User: The target is an acetyltransferase domain protein from Kurthia: MIIVHTENEELIVELMHEAFKEYMNPPSSAIMETERDVKKALARGQKAIVGLNNEGPVAMARYEIKEGTLTFSRVSVLPTQRGKGYAKKLVAHLENIAKQQSVQWIACDVRANESRNVHLYESYGMHIESTFETTNLLGHQMPVVHMKKKVQAQVESYAVQS

The starting design is an 86-residue minibinder: MTEEEYDKVLEKIVNRLSKIMLKIYRKDPNELDDEFLKKLLEEVPDEADRKFVKKFIKMRREGKGGFGFGSFIEILEELIEEALKK

In silico complex, binder last:
């Protein structure tokens, strides 16, 4: 899988909606996010990466860097492309971005009832730091876990060149 | 060519062609007929981009990876090479 940045809100929304449309307990707020919403987020400094394979664009993630933390969200893999390790490859790429920018932490928020995603991120080396409540699309409180991993600094620096 | 230079060219192409790729992706392969292709190419003025679109549609219609011409990555690499020669 080849991973590149994209600013195309149409591509971002299509991959996001396709990946999240199967969430029904309750529906994900991702399906309500529009191209205009994504365009505004990009204008505020959010970024997105897209993964490509021999069938085309198949995976996406969004991220922001604030106060020493890269927070990623909306990790999206097309349903027909799951089981190929693409979610982990996206997160690994985001950690490399964090290393290159000397960011101390990579983090995400995951619904507590999405145990597969929690276990996926734990297997990547992230840990649950805290739990908080948010309001779901049905108006009910829903527990969310804040997960993070300390980013190791690049081990070797080359000599500074003028 | 370095990986960084390759990736930058790839980003430009993906961003330029993403609307077209989405239109093709949204269709089942049996809906990618000649009428659809003709309408799609009206949005694609560049000759190299038109060749890419035609190959991508052909690959999608055939549904076969790996054994024939035209994996998405191979077709995309051809477009990247054309862009670099200009």
């Amino acid at each position: 899988m080849i991973i590149v940045h994209t600013e195309n809100e149409e591509l971002i929304v299509e991959l996001m909606h396709e990946a999240f449309k199967e969430y029904m307990n309750p529906p994900s707020s991702a399906i309500m996010e529009t191209e205009r919403d994504v365009k505004k987020a990009l204008a505020r400094g959010q970024k997105a990466i897209v993964g490509l394979n021999n069938e085309g664009p198949v995976a996406m993630a969004r991220y922001e860097i604030k106060e020493g933390t890269l927070t990623f969200s909306r990790v999206s893999v097309l349903p027909t492309q799951r089981g190929k390790g693409y979610a982990k490859k996206l997160v690994a790429h985001l950690e490399n971005i964090a290393k290159q920018q000397s960011v101390q932490w990579i983090a995400c928020d995951v619904r507590a009832n999405e145990s597969r995603n929690v276990h996926l991120y734990e297997s990547y080396g992230m840990h649950i730091e805290s739990t908080f409540e948010t309001t779901n699309l049905l108006g009910h409180q829903m527990p969310v876990v804040h997960m993070k991993k300390k980013v190791q600094a690049q081990v070797e620096s080359y000599a500074v060149q003028s | 060519m370095t990986e960084e230079e390759y990736d930058k060219v790839l980003e430009k192409i993906v961003n330029r062609l993403s609307k077209i790729m989405l239109k093709i992706y949204r269709k089942d392969p049996n809906e990618l007929d000649d009428e659809f292709l003709k309408k799609l190419l009206e949005e694609v003025p560049d000759e190299a981009d038109r060749k890419f679109v035609k190959k991508f549609i052909k690959m999608r219609r055939e549904g076969k990876g790996g054994f024939g011409f035209g994996s998405f990555i191979e077709i995309l690499e051809e477009l990247i090479e054309e862009a670099l020669k200009k």

How does it sit?

Model: All structures and outcomes here are computed, not measured. The binder's first helix lies along target V4 to E14, with N15 hydrogen bonding to target T6 and R26 pairing with target E14. On its fourth helix, F72 rests against target L52 and N54 to G56, and I73 reaches target I2.

User: Which way does Y25R shift affinity?

Model: Upward; predicted affinity rises. Y25 leans on target L78, whereas arginine meets target P57 and hydrogen bonds to its backbone. That bond may outweigh binder S71 losing target N54. This becomes the baseline.

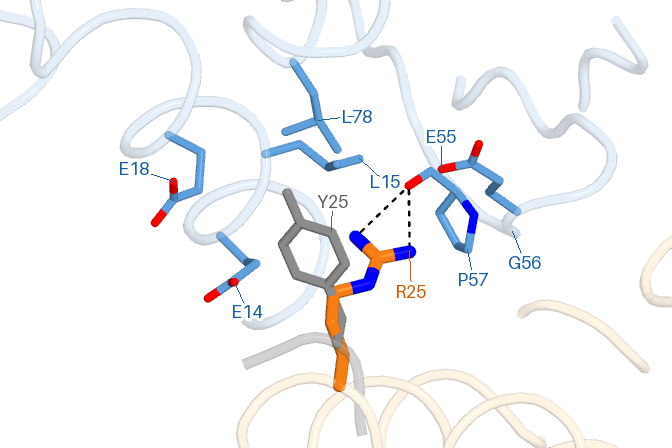
Y25R near target P57 and L78, with old side chains gray, new ones orange and target residues blue. In every panel, a dashed line is a polar contact in that particular model; the discussion ignores those that don't recur across predictions.

User: What does K19R/L22Q do to the strength of the complex?

Model: It is predicted to weaken it. K19 contacts target E10, and L22 covers target E10, L11 and E14. The variant cannot be placed reliably, so its contacts are unknown. Polar glutamine may suit L11 poorly, but the baseline stays either way.

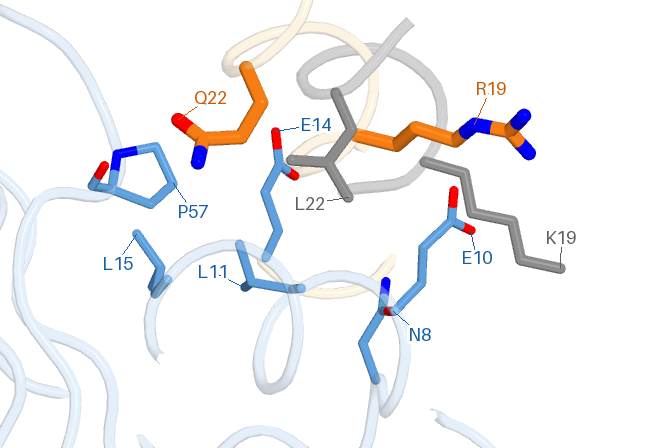
K19R/L22Q near target E10, L11 and E14.

User: Explain what N15D does to binding.

Model: It enhances predicted binding and is kept. Asparagine hydrogen bonds to target H5 and T6, while aspartate only grazes target N8, and binder R25 loses its backbone bond. The contacts do not explain this gain.

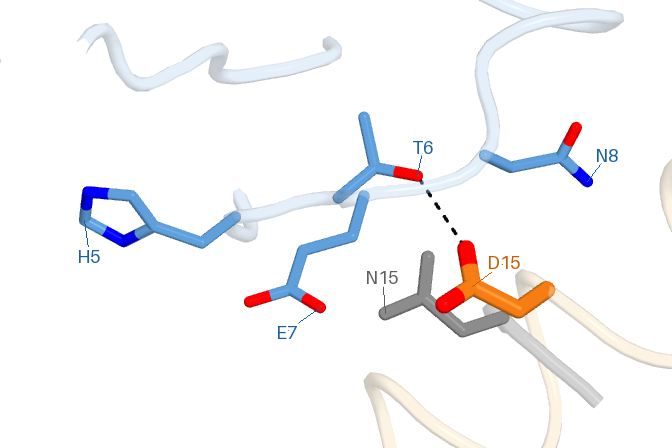
N15D beside target H5 to N8.

User: Predict how S18G/R26K/S71T shifts affinity.

Model: Upward; affinity is expected to rise. G18 gives up serine's contact with target L11. R26's salt bridge to target E10 gives way to lysine bridges with target E14 and E18, and T71 hydrogen bonds to target N54, which serine only brushes. Binder D15 also bonds to target E7's backbone, despite their like charges. The edits share the credit and form the new baseline.

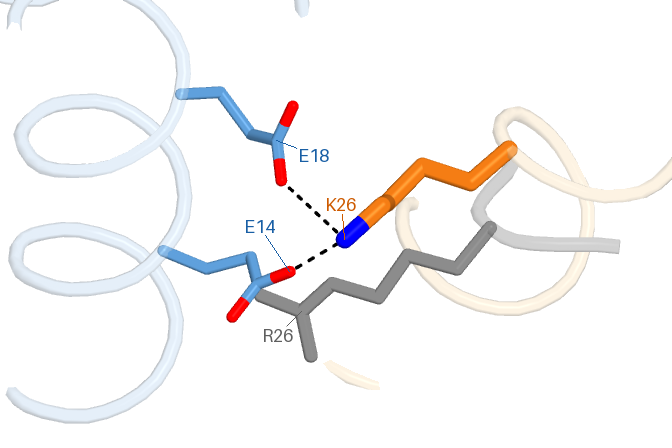
R26K near target E14 and E18, with the old binder laid onto the new pose.

User: What does I73S do to the complex?

Model: Nothing notable to its predicted strength. Isoleucine touches target I2 and L52 to N54, while serine scarcely reaches N54. New contacts from binder V14 and D15 to target N8 may compensate. The baseline keeps I73.

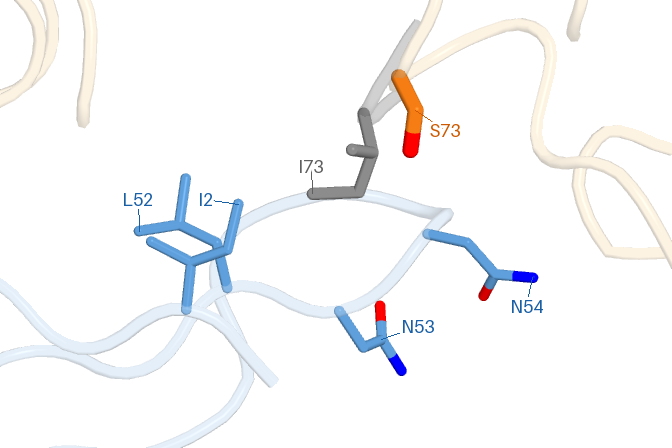
I73S near target I2 and L52 to N54.

User: How does E11S/L22K/I73L affect binding?

Model: It impairs predicted binding and is dropped. S11 keeps glutamate's bond to target H5's backbone but loses V4, and L73 retains only target I2. K22 trades leucine's contact with target L11 and L15 for a salt bridge to E14, while binder K26 loses its bridges. Lysine may be both uncovering a greasy patch and competing with K26, though this step cannot isolate it.

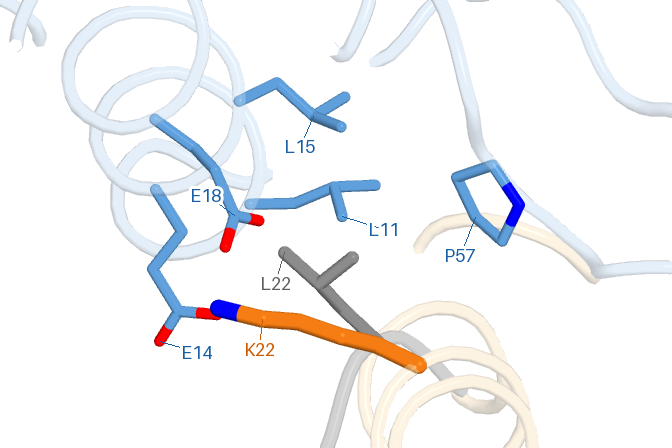
L22K near target L11, E14 and L15.

User: Which way does L10T/D15A move affinity?

Model: Downward; predicted affinity drops sharply. T10 still touches target V4, as leucine does. By now D15 hydrogen bonds along target T6 to N8, whereas alanine only skims N8. Losing that polar anchor is the likelier cause, and neither edit is kept.

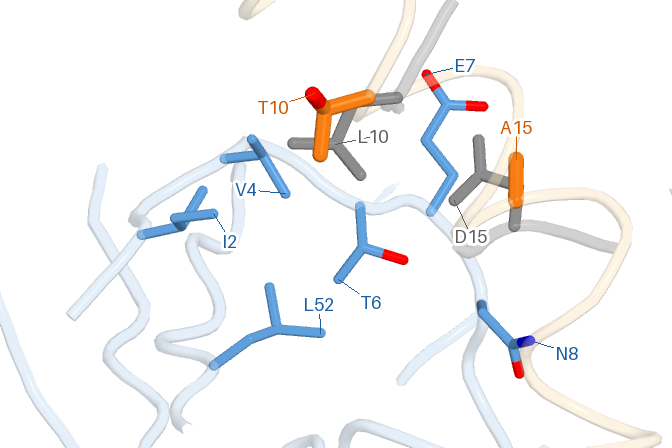
L10T/D15A near target V4 and T6 to N8.

User: What does D15L/M21L/L22H do to the complex's strength?

Model: It weakens it greatly in the prediction, and no dependable pose emerges. In the baseline, which stands, D15 grips the target's T6 to N8 loop, M21 meets target P57, and L22 covers target L11 and L15. Leucine cannot make aspartate's side-chain bonds and histidine is more polar than leucine, so several losses may combine.

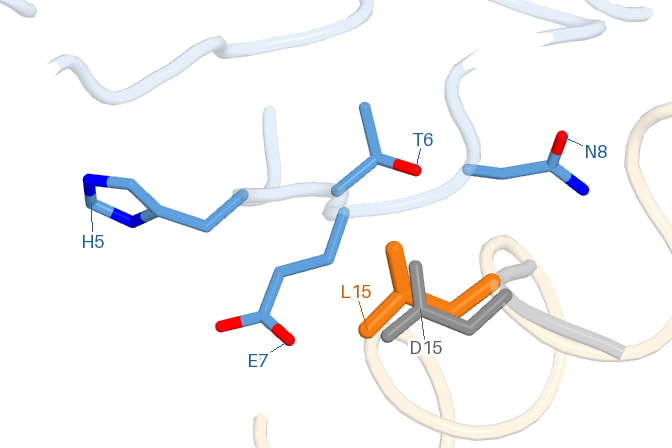
D15L beside target H5 to N8, with the variant laid onto the earlier design's pose.

User: Explain what K19R/K26R/I73L does to binding.

Model: It leaves predicted binding about the same. The arginines still touch target E10 and E14 but lose the lysines' salt bridges, and L73 keeps target L52 to N54 while losing I2. Those particular bridges therefore seem dispensable. The baseline holds.

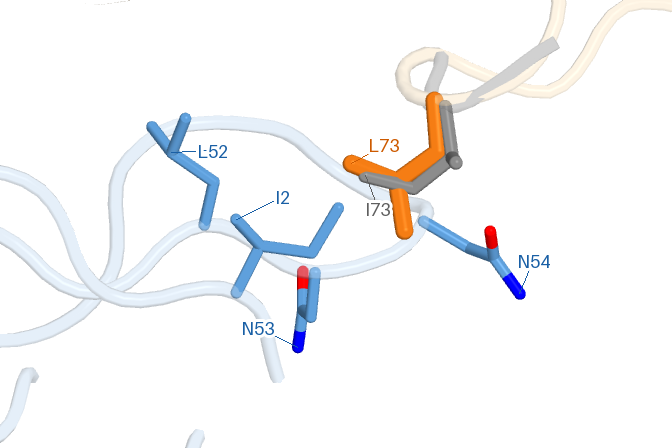
I73L near target I2 and L52 to N54.

User: Predict the direction for G66R.

Model: Neither; affinity is likely unchanged. This loop glycine just brushes target N54, and arginine finds no lasting partner, so its charge probably has little to act on. It is not adopted.

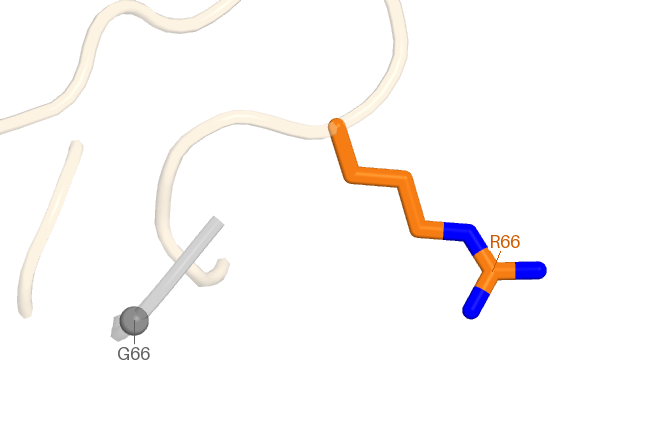
G66R, with the old binder laid onto the new pose and no target residue close enough to draw.

User: What does E11S/R25M do to the complex?

Model: It is predicted to strengthen it. S11 again keeps the bond to target H5's backbone with a smaller side chain. Methionine exchanges arginine's salt bridge with target E55 for contact with G56 and P57, and binder F72 now reaches P57 too. A snugger nonpolar cluster may help, though neither edit is isolated. Both enter the baseline.

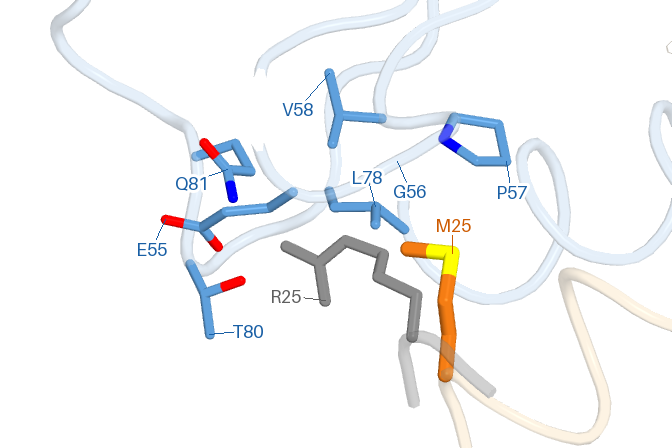
R25M near target E55, G56 and P57.

User: How does L10N/F56W/F72M affect binding?

Model: It impairs predicted binding. N10 keeps target V4 but loses L52. W56 reaches target G56, where phenylalanine only grazes E55. M72 loses target E55, P57 and the backbone bond to N54, suggesting that a flat ring fits this turn better, though the other edits may contribute. The baseline is unchanged.

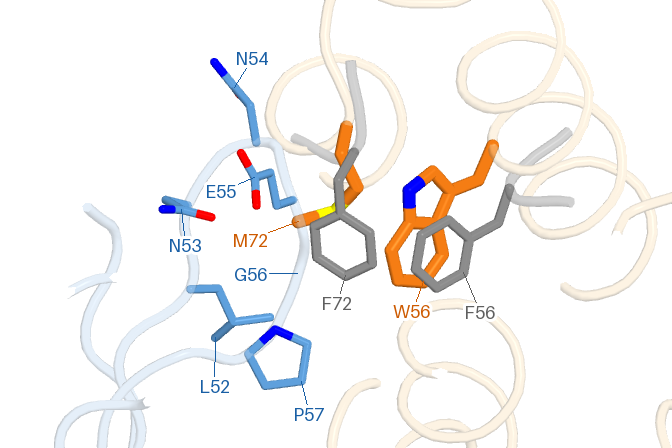
F56W/F72M along target L52 to P57.

User: Which way does M25R/I73L shift affinity?

Model: Neither; predicted affinity holds about level. Arginine gives up methionine's close fit on target G56 and P57, and L73 again loses target I2. This cautions against crediting methionine alone for the earlier gain. M25 and I73 stay.

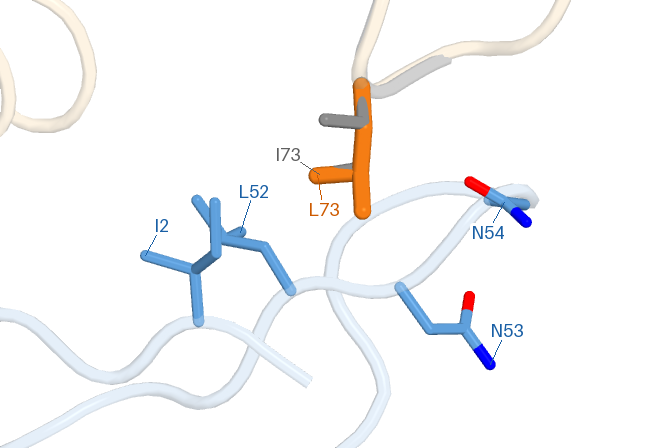
I73L beside target I2 and L52 to N54.

User: What does E42S/E47P/E78D do to the complex's strength?

Model: Nothing notable is predicted. None of these binder positions has a steady target contact before or after, which probably explains it. None is carried forward.

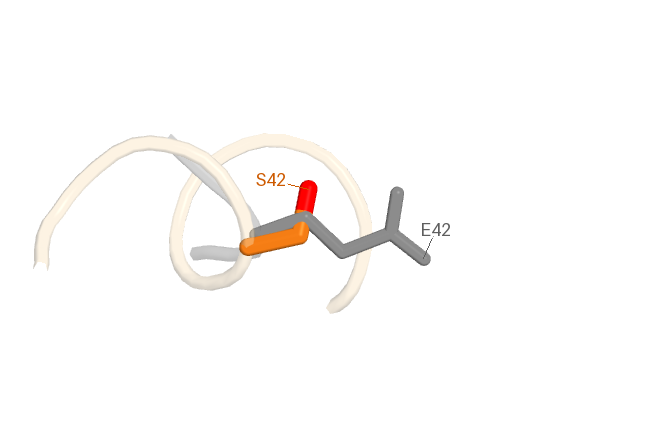
E42S, with no target residue close enough to draw.

User: Explain what L10K/K19G/L76F does to binding.

Model: It enhances predicted binding, and all the edits are kept. K10 retains target V4 but loses L52, and G19 surrenders the salt bridge to target E10. L76 hardly reaches target L52, whereas F76 lies against both I2 and L52, and binder V14 regains target V4. The larger ring filling this hydrophobic patch is a plausible cause, though untested alone.

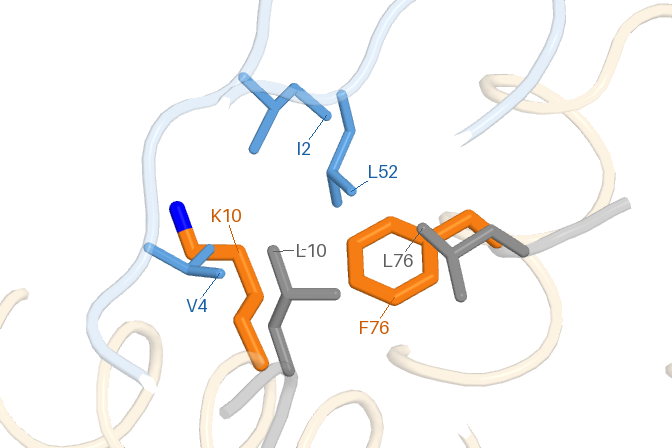
L10K/L76F near target I2, V4 and L52.

User: Which design is best overall?

Model: That one, predicted to bind far better than the start, with a confidently modelled interface: MTEEEYDKVKSKIVDRLGGIMLKIMKKDPNELDDEFLKKLLEEVPDEADRKFVKKFIKMRREGKGGFGFGTFIEIFEELIEEALKK

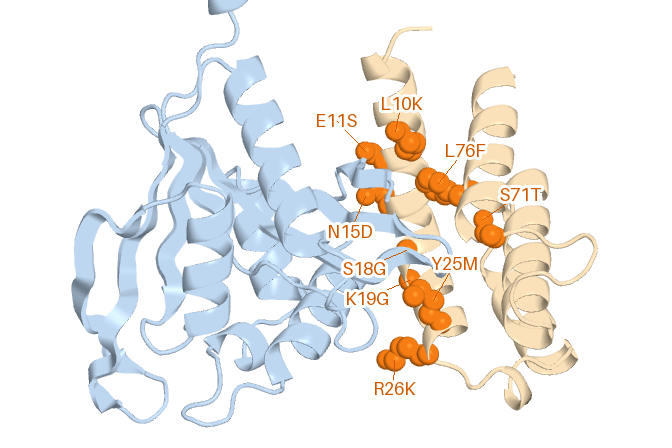
The final complex, with the target pale blue, the binder pale orange and side chains that differ from the start as orange spheres.

User: What does this target want from a binder?

Model: The predictions favor hydrophobic cover for target I2, V4, L52 and P57, supplied by binder V14, M21, F72 and F76. They also favor aspartate at binder position 15, bonding to the target's T6 to N8 loop, and leucine at 22 over target L11. Binder S11 and T71 add hydrogen bonds to target H5 and N54, and K26 pairs with target E14.

There is room to vary elsewhere: binder position 25 accepts methionine or arginine, 73 tolerates even serine, and edits away from the interface change little. Avoid nonpolar replacements at 15, polar or charged ones at 22, and losing the ring at 72. Each of those accompanies weaker predicted binding, though always alongside other edits.